Researcher: The target is a bacterial pyrimidine/purine nucleoside phosphorylase: MAERIQGVDVAMLGNIYLDGKVQSRSVFFADGSRKTLGVMLPGEYFFDVGDREVMEITAGAFEVQLPGETAWKPFPAGTSFELPPNTKYGIRCAEISQYLCSYYK

The starting minibinder is: ETEEERRRKLRNKLQLATMHAADKLYSIYSDLVKYAKEKGDEASKQIPRNFFRGIESFQRGAREIVALLSQ

The predicted pose of the binder on its target:
């Protein structure tokens, strides 16, 4: 996992969700592709997925209810998971935790 | 349900819907950037720039509504 992203444009406007409990910053590569660097406060959240996503956990730890599953699986920093397109998932953390989300068509 | 609970639910709905819509718009933005780079002319460079400006304007409007629901 890279410690820094290089050579990107950073959106000045942050992405703020759920009254600030989830927030992210979009970065854009030269080819127009996007990733988001996110922070989640302690809590339990459920999101819709559009395009396929890969979530890399960069700090703290999450538990994730993957699409179609009822169990919550642990994903500490340094781990990752994939989200199929057009699905729903749950994600939760007991401490402030962070991620890098990549979007694929 | 209290007024605060009702407002919080509306803020959450709006914030999540805005997130989902913006994700789709950013996917299209990447296609427009690739197209503009392929064409290479100054007129084509305006296409992704104008679209990005529109995405940001939409997100700013949604944030303003969230602020009104937080008063």
């Amino acid at each position: 996992m890279a410690e820094r992203i290089q050579g990107v444009d950073v959106a000045m406007l942050g992405n703020i969700y759920l009254d600030g409990k989830v927030q992210s910053r979009s970065v854009f590569f030269a080819d127009g592709s996007r990733k988001t660097l996110g922070v989640m406060l302690p809590g339990e959240y459920f999101f819709d997925v559009g395009d396929r996503e890969v979530m890399e956990i960069t700090a703290g730890a999450f538990e994730v209810q993957l699409p179609g599953e009822t169990a919550w699986k642990p994903f500490p920093a340094g781990t990752s998971f994939e989200l199929p397109p057009n699905t729903k998932y749950g994600i939760r953390c007991a401490e402030i935790s962070q991620y890098l989300c990549s979007y694929y068509k | 349900e209290t007024e605060e609970e009702r407002r919080r639910k509306l803020r959450n709905k709006l914030q999540l819907a805005t997130m989902h819509a913006a994700d789709k718009l950013y996917s299209i933005y990447s296609d427009l950037v690739k197209y503009a780079k392929e064409k290479g002319d100054e007129a084509s460079k305006q296409i992704p720039r104008n679209f990005f400006r529109g995405i940001e304007s939409f997100q700013r409007g949604a944030r303003e509504i969230v602020a009104l629901l937080s008063q």

Where do they meet?

Modeller: Binder helix 1 lies across target strands and loops, covering Y17, L18, F28 and F47 and forming salt bridges with D19, R34 and K105. Helix 2 reaches target L13, G14 and F28. The structures and binding effects are all predictions, so experiments might show otherwise.

Researcher: Binder R11 forms a salt bridge with target D19, and binder S27 hydrogen-bonds to target D51 and K105. Is R11Y/S27R worth pursuing?

Modeller: No, it is predicted to bind worse, with no reliable placement on the target. Losing the salt bridge or crowding position 27 could be responsible. The starting design remains the reference, the best so far, on which each step builds.

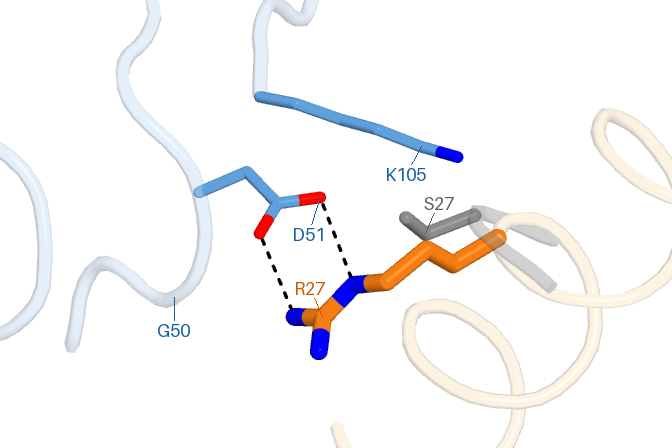
Binder edit S27R, with the old side chain gray, the new one orange, and target G50, D51 and K105 blue. Dashes in these pictures mark polar contacts in a single prediction; some don't hold up in repeat predictions, and the text doesn't count them.

Researcher: Binder N12 rests against target L18. How do you rate N12D?

Modeller: Beneficial, by prediction, and it becomes the reference. Aspartate keeps that contact but puts a negative charge near target D19, so the contacts don't explain the gain.

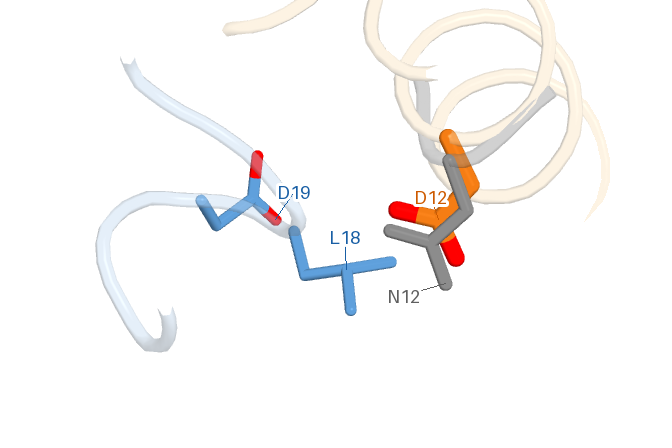
N12D with target L18 and D19.

Researcher: Binder R8 only grazes target D19. Which way does R8Y shift affinity?

Modeller: Downward in the prediction. Tyrosine finds no lasting partner, and contacts shift elsewhere, with binder S30 losing a hydrogen bond to target K105. Arginine's charge may help near target D19 even without close contact.

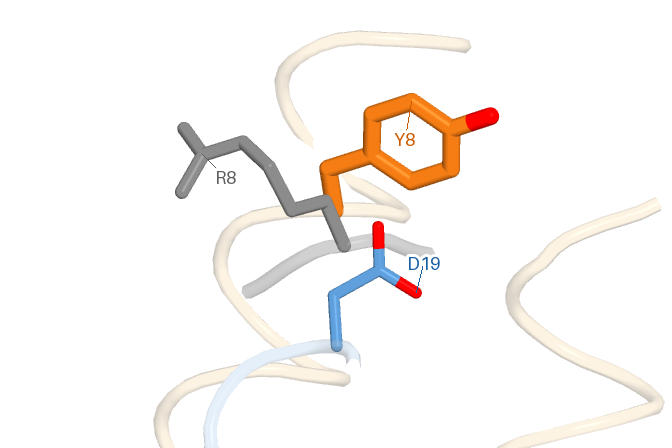
R8Y with target D19.

Researcher: Binder D12 touches target L18, close to D19. Any binding benefit from D12S?

Modeller: None, it's a predicted liability. Serine makes no stable contact, and binder L16 also loses target L18. Serine may be too small to support this patch.

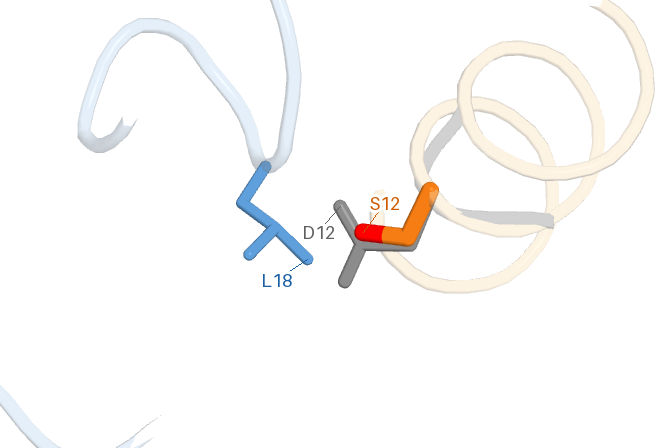
D12S with target L18.

Researcher: Binder K37 and R63 hydrogen-bond to the target backbone at A30 and G14 respectively, and R63 also leans on target L13. Is K37N/R63Q worth pursuing?

Modeller: Yes, it is expected to bind better, and both edits join the reference. Those contacts persist, and binder Q15 gains a hydrogen bond to the backbone of target I16. Shorter, neutral side chains may hold the same bonds while giving up less freedom of motion, but neither edit can be credited alone.

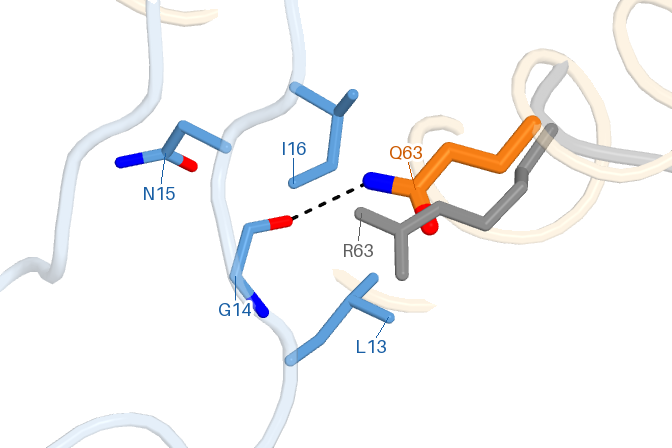
R63Q with target L13, G14, N15 and I16.

Researcher: Binder D12 sits against target L18, and binder Y29 against target F28. How does D12N/Y29R rate?

Modeller: Neutral for predicted binding, so the reference stands. Both contacts survive and the like-charge pairing with target D19 disappears, while binder V33 loses target D31. Since aspartate beats asparagine at position 12 in isolation, Y29R may be offsetting a loss.

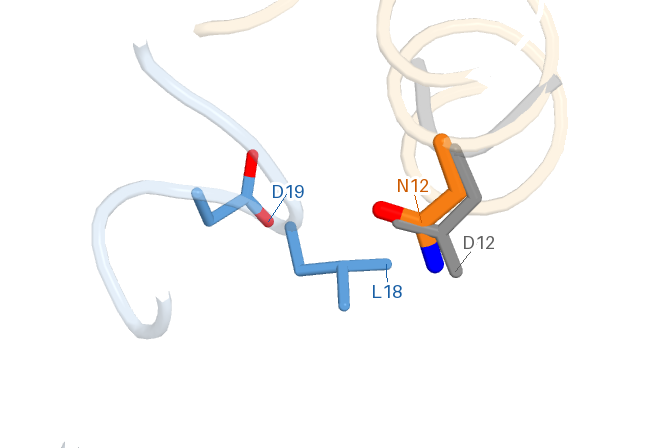
D12N with target L18 and D19.

Researcher: Binder H20 lies against target D48, and binder N37 bonds to the backbone of target A30. Where does H20L/N37E take affinity?

Modeller: Predicted affinity drops. Leucine still meets target D48, but glutamate loses the backbone bond. Glutamate cannot donate a hydrogen bond as lysine and asparagine can, and leucine is a poor partner for an acid, so either edit could contribute.

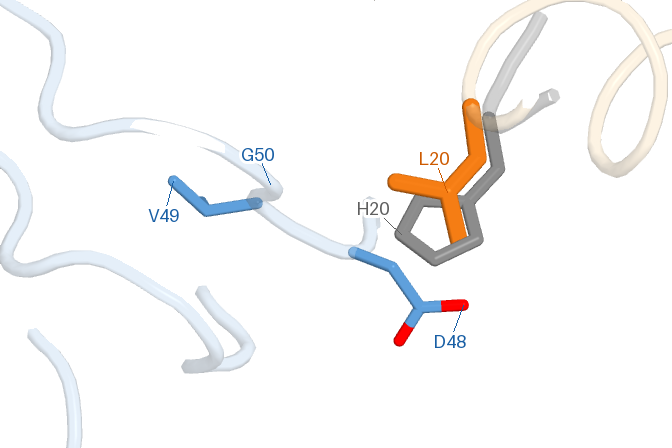
H20L with target D48, V49 and G50.

Researcher: Binder Y26 nestles against target F28 and R34, while binder Q59 hydrogen-bonds to target N15. Any benefit from Y26V/Q59W?

Modeller: None, it's a large predicted liability, and the binder has no dependable bound position. Valine probably cannot fill the ring's space, and tryptophan may crowd a polar site. This step doesn't separate those effects.

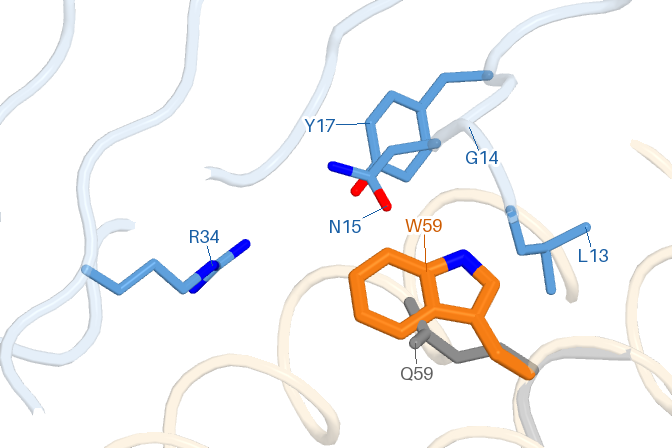
Q59W with target L13, G14, N15, Y17 and R34.

Researcher: Binder S30 touches target G32. Is S30P worth pursuing?

Modeller: No, modelled binding is worse. Proline keeps that contact and binder Y29 joins it, but hydrogen bonds vanish from binder S27 to target D51 and K105, and from binder N37 to target A30. Proline lacks a backbone NH and probably distorts the helix that aligns them.

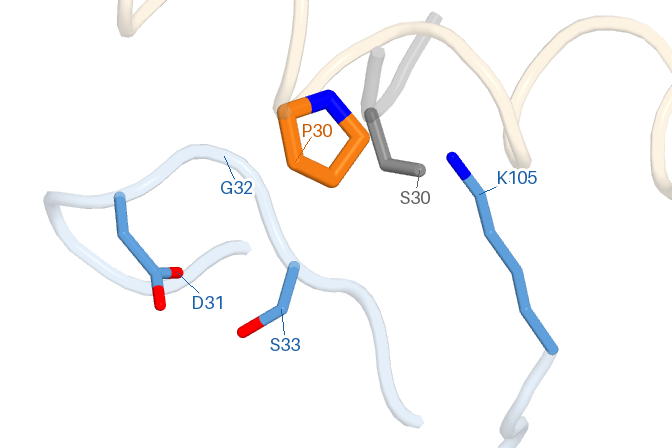
S30P with target D31, G32, S33 and K105.

Researcher: Binder S27 bonds to target D51 and K105, and binder N37 to the backbone of target A30. How would you rate S27N/N37Q?

Modeller: Harmful, the prediction says. Glutamine keeps its bond. Asparagine holds target D51 and retains the backbone bond to target K105, but the side-chain bond to that lysine gives way to packing. Binder Q15 also loses target I16. A poorer fit at position 27 is plausible, though not isolated.

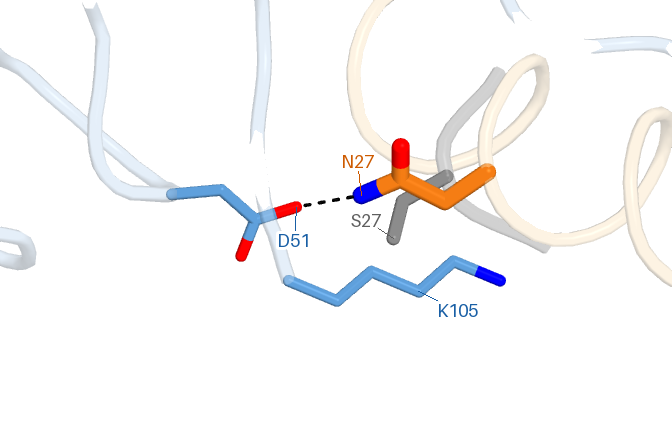
S27N with target D51 and K105.

Researcher: Binder Q15 lies on target Y17 and bonds to the target backbone at I16, L18 and D19. Binder E56 contacts target L13. Which way does Q15E/E56K move affinity?

Modeller: Downward, as computed. Glutamate keeps target Y17 but bonds only to L18, lysine scarcely reaches target L13, and binder Q59 loses its bond to target N15. The cost could come from either helix.

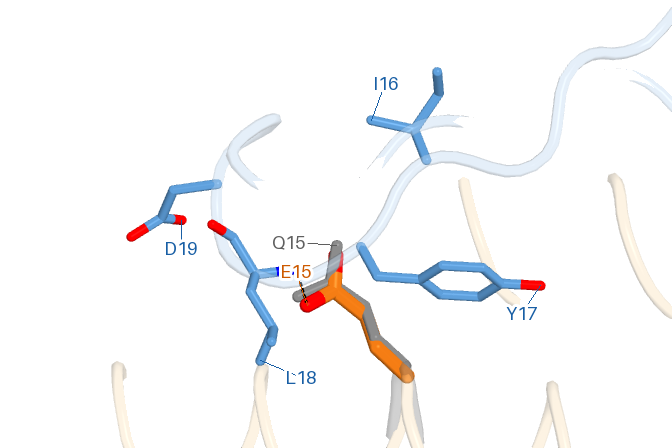
Q15E with target I16, Y17, L18 and D19.

Researcher: The reference still has binder Q15 with those contacts, while binder Y35 has no regular target partner. Any benefit from Q15D/Y35D?

Modeller: Yes, a large predicted benefit, and both edits enter the reference. Binder D15 touches target Y17 and bonds to the backbone of target L18, while binder D35 makes no lasting contact. Glutamate at 15 has the same partners in the previous step, so the contacts don't explain the gain, and either edit could be behind it.

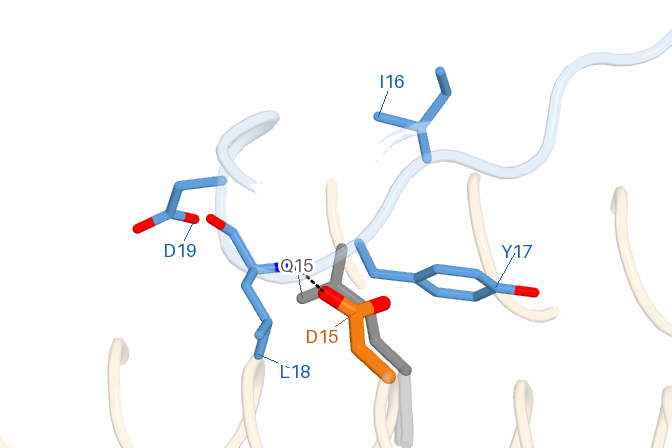
Q15D with target I16, Y17, L18 and D19.

Researcher: Binder R8 brushes target D19, and binder D31 forms a salt bridge with target K105. Is R8K/D31N worth pursuing?

Modeller: Not for binding, which is predicted to stay about the same, so neither edit is kept. Lysine still brushes target D19, and asparagine hydrogen-bonds to target K105. Retaining the charge at 8 and a polar partner at 31 may be enough.

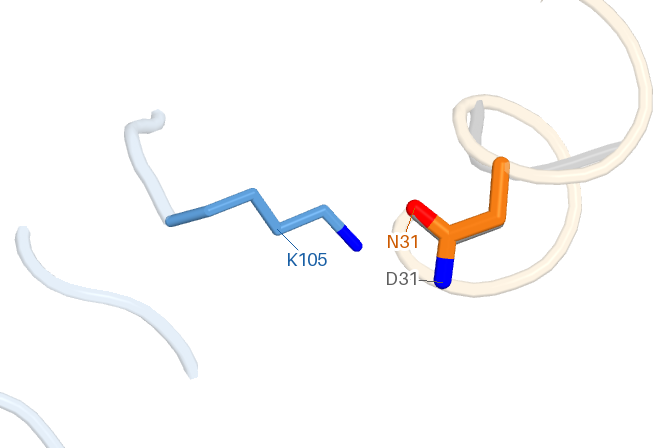
D31N with target K105.

Researcher: Binder S27 still hydrogen-bonds to target D51 and K105. How do you rate S27H?

Modeller: Very harmful to predicted binding. Histidine presses against both and bonds to target D51, but the hydrogen bonds to target K105 are gone, and binder H20 loses target D48. The ring is probably too bulky, which fits the poorer results for the pairs containing arginine or asparagine here.

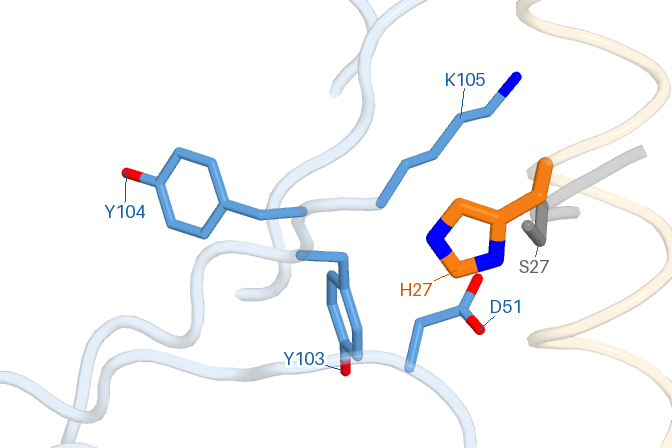
S27H with target D51, Y103, Y104 and K105.

Researcher: Binder R11 pairs with target D19, and binder Q63 bonds to the backbone of target G14. Which direction does R11Y/Q63N shift affinity?

Modeller: It is expected to fall. Tyrosine has no consistent contact, and asparagine only skims target L13 and I16. The salt bridge needs a positive charge, and asparagine is probably too short for the backbone bond. Either loss could matter.

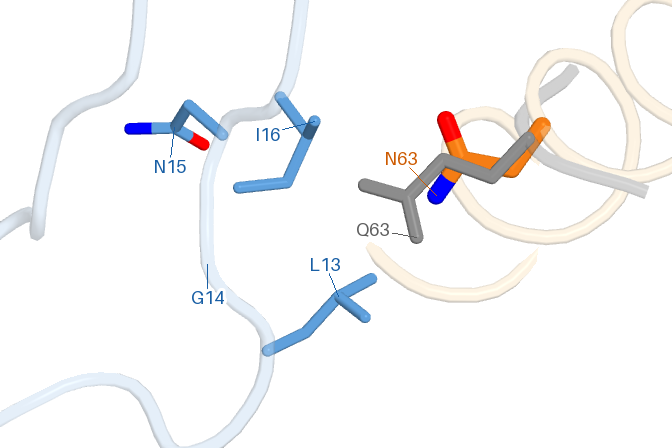
Q63N with target L13, G14, N15 and I16.

Researcher: Binder L16 sits against target L18 and F47, and binder Y29 against target F28. Any benefit from L16N/Y29M?

Modeller: None, predicted binding is far worse. Methionine keeps target F28, but asparagine hardly reaches target L18, F46 and F47. Binder Q63 gains contact with target I16, without rescuing the design. A polar residue in a hydrophobic patch is the likelier cause, though L16N isn't tested alone.

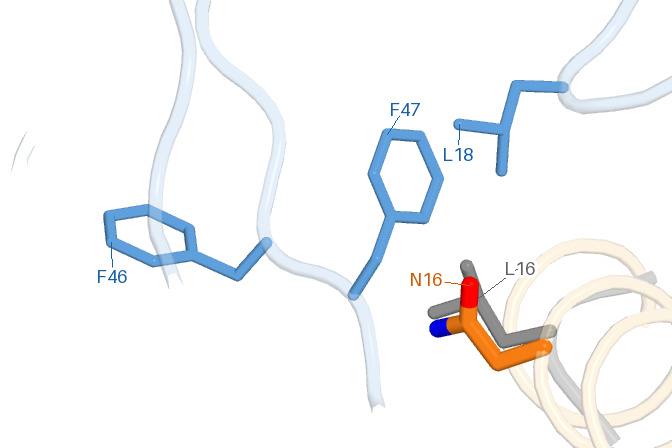
L16N with target L18, F46 and F47.

Researcher: Which design comes out best overall?

Modeller: The one carrying N12D/Q15D/Y35D/K37N/R63Q, which has a confidently modelled interface and is predicted to bind far better than the start: ETEEERRRKLRDKLDLATMHAADKLYSIYSDLVKDANEKGDEASKQIPRNFFRGIESFQRGAQEIVALLSQ

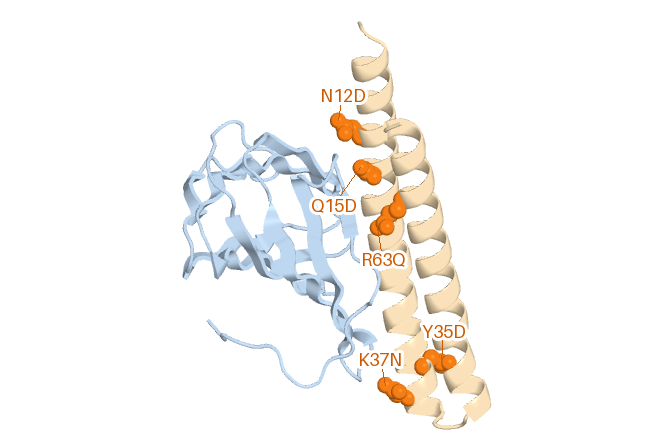
The final complex, with the target pale blue, the binder pale orange, and side chains that differ from the start as orange spheres.

Researcher: What does this target want from a binder?

Modeller: The predictions favor hydrophobic packing bordered by polar side chains of the right length. Binder L16 and M19 cover the target's Y17, L18 and F47 patch, while the rings of binder Y26 and F52 meet target F28. Binder R11 and D23 supply opposite charges for target D19 and R34. Support for binder M19, D23 and F52 is structural only, since no step edits them.

On the binder, they also favor a small serine at 27, aspartate at 12, the aspartate pair at 15 and 35, and asparagine at 37 together with glutamine at 63 to reach the target backbone. Positions 29 and 31 appear more tolerant.

They argue against bulk at 27, proline at 30, serine at 12 and tyrosine at 8. Less certainly, because the evidence comes from paired edits, they discourage losing the charge at 11, making 16 polar, shrinking 26, putting an acid at 37 or going shorter than glutamine at 63.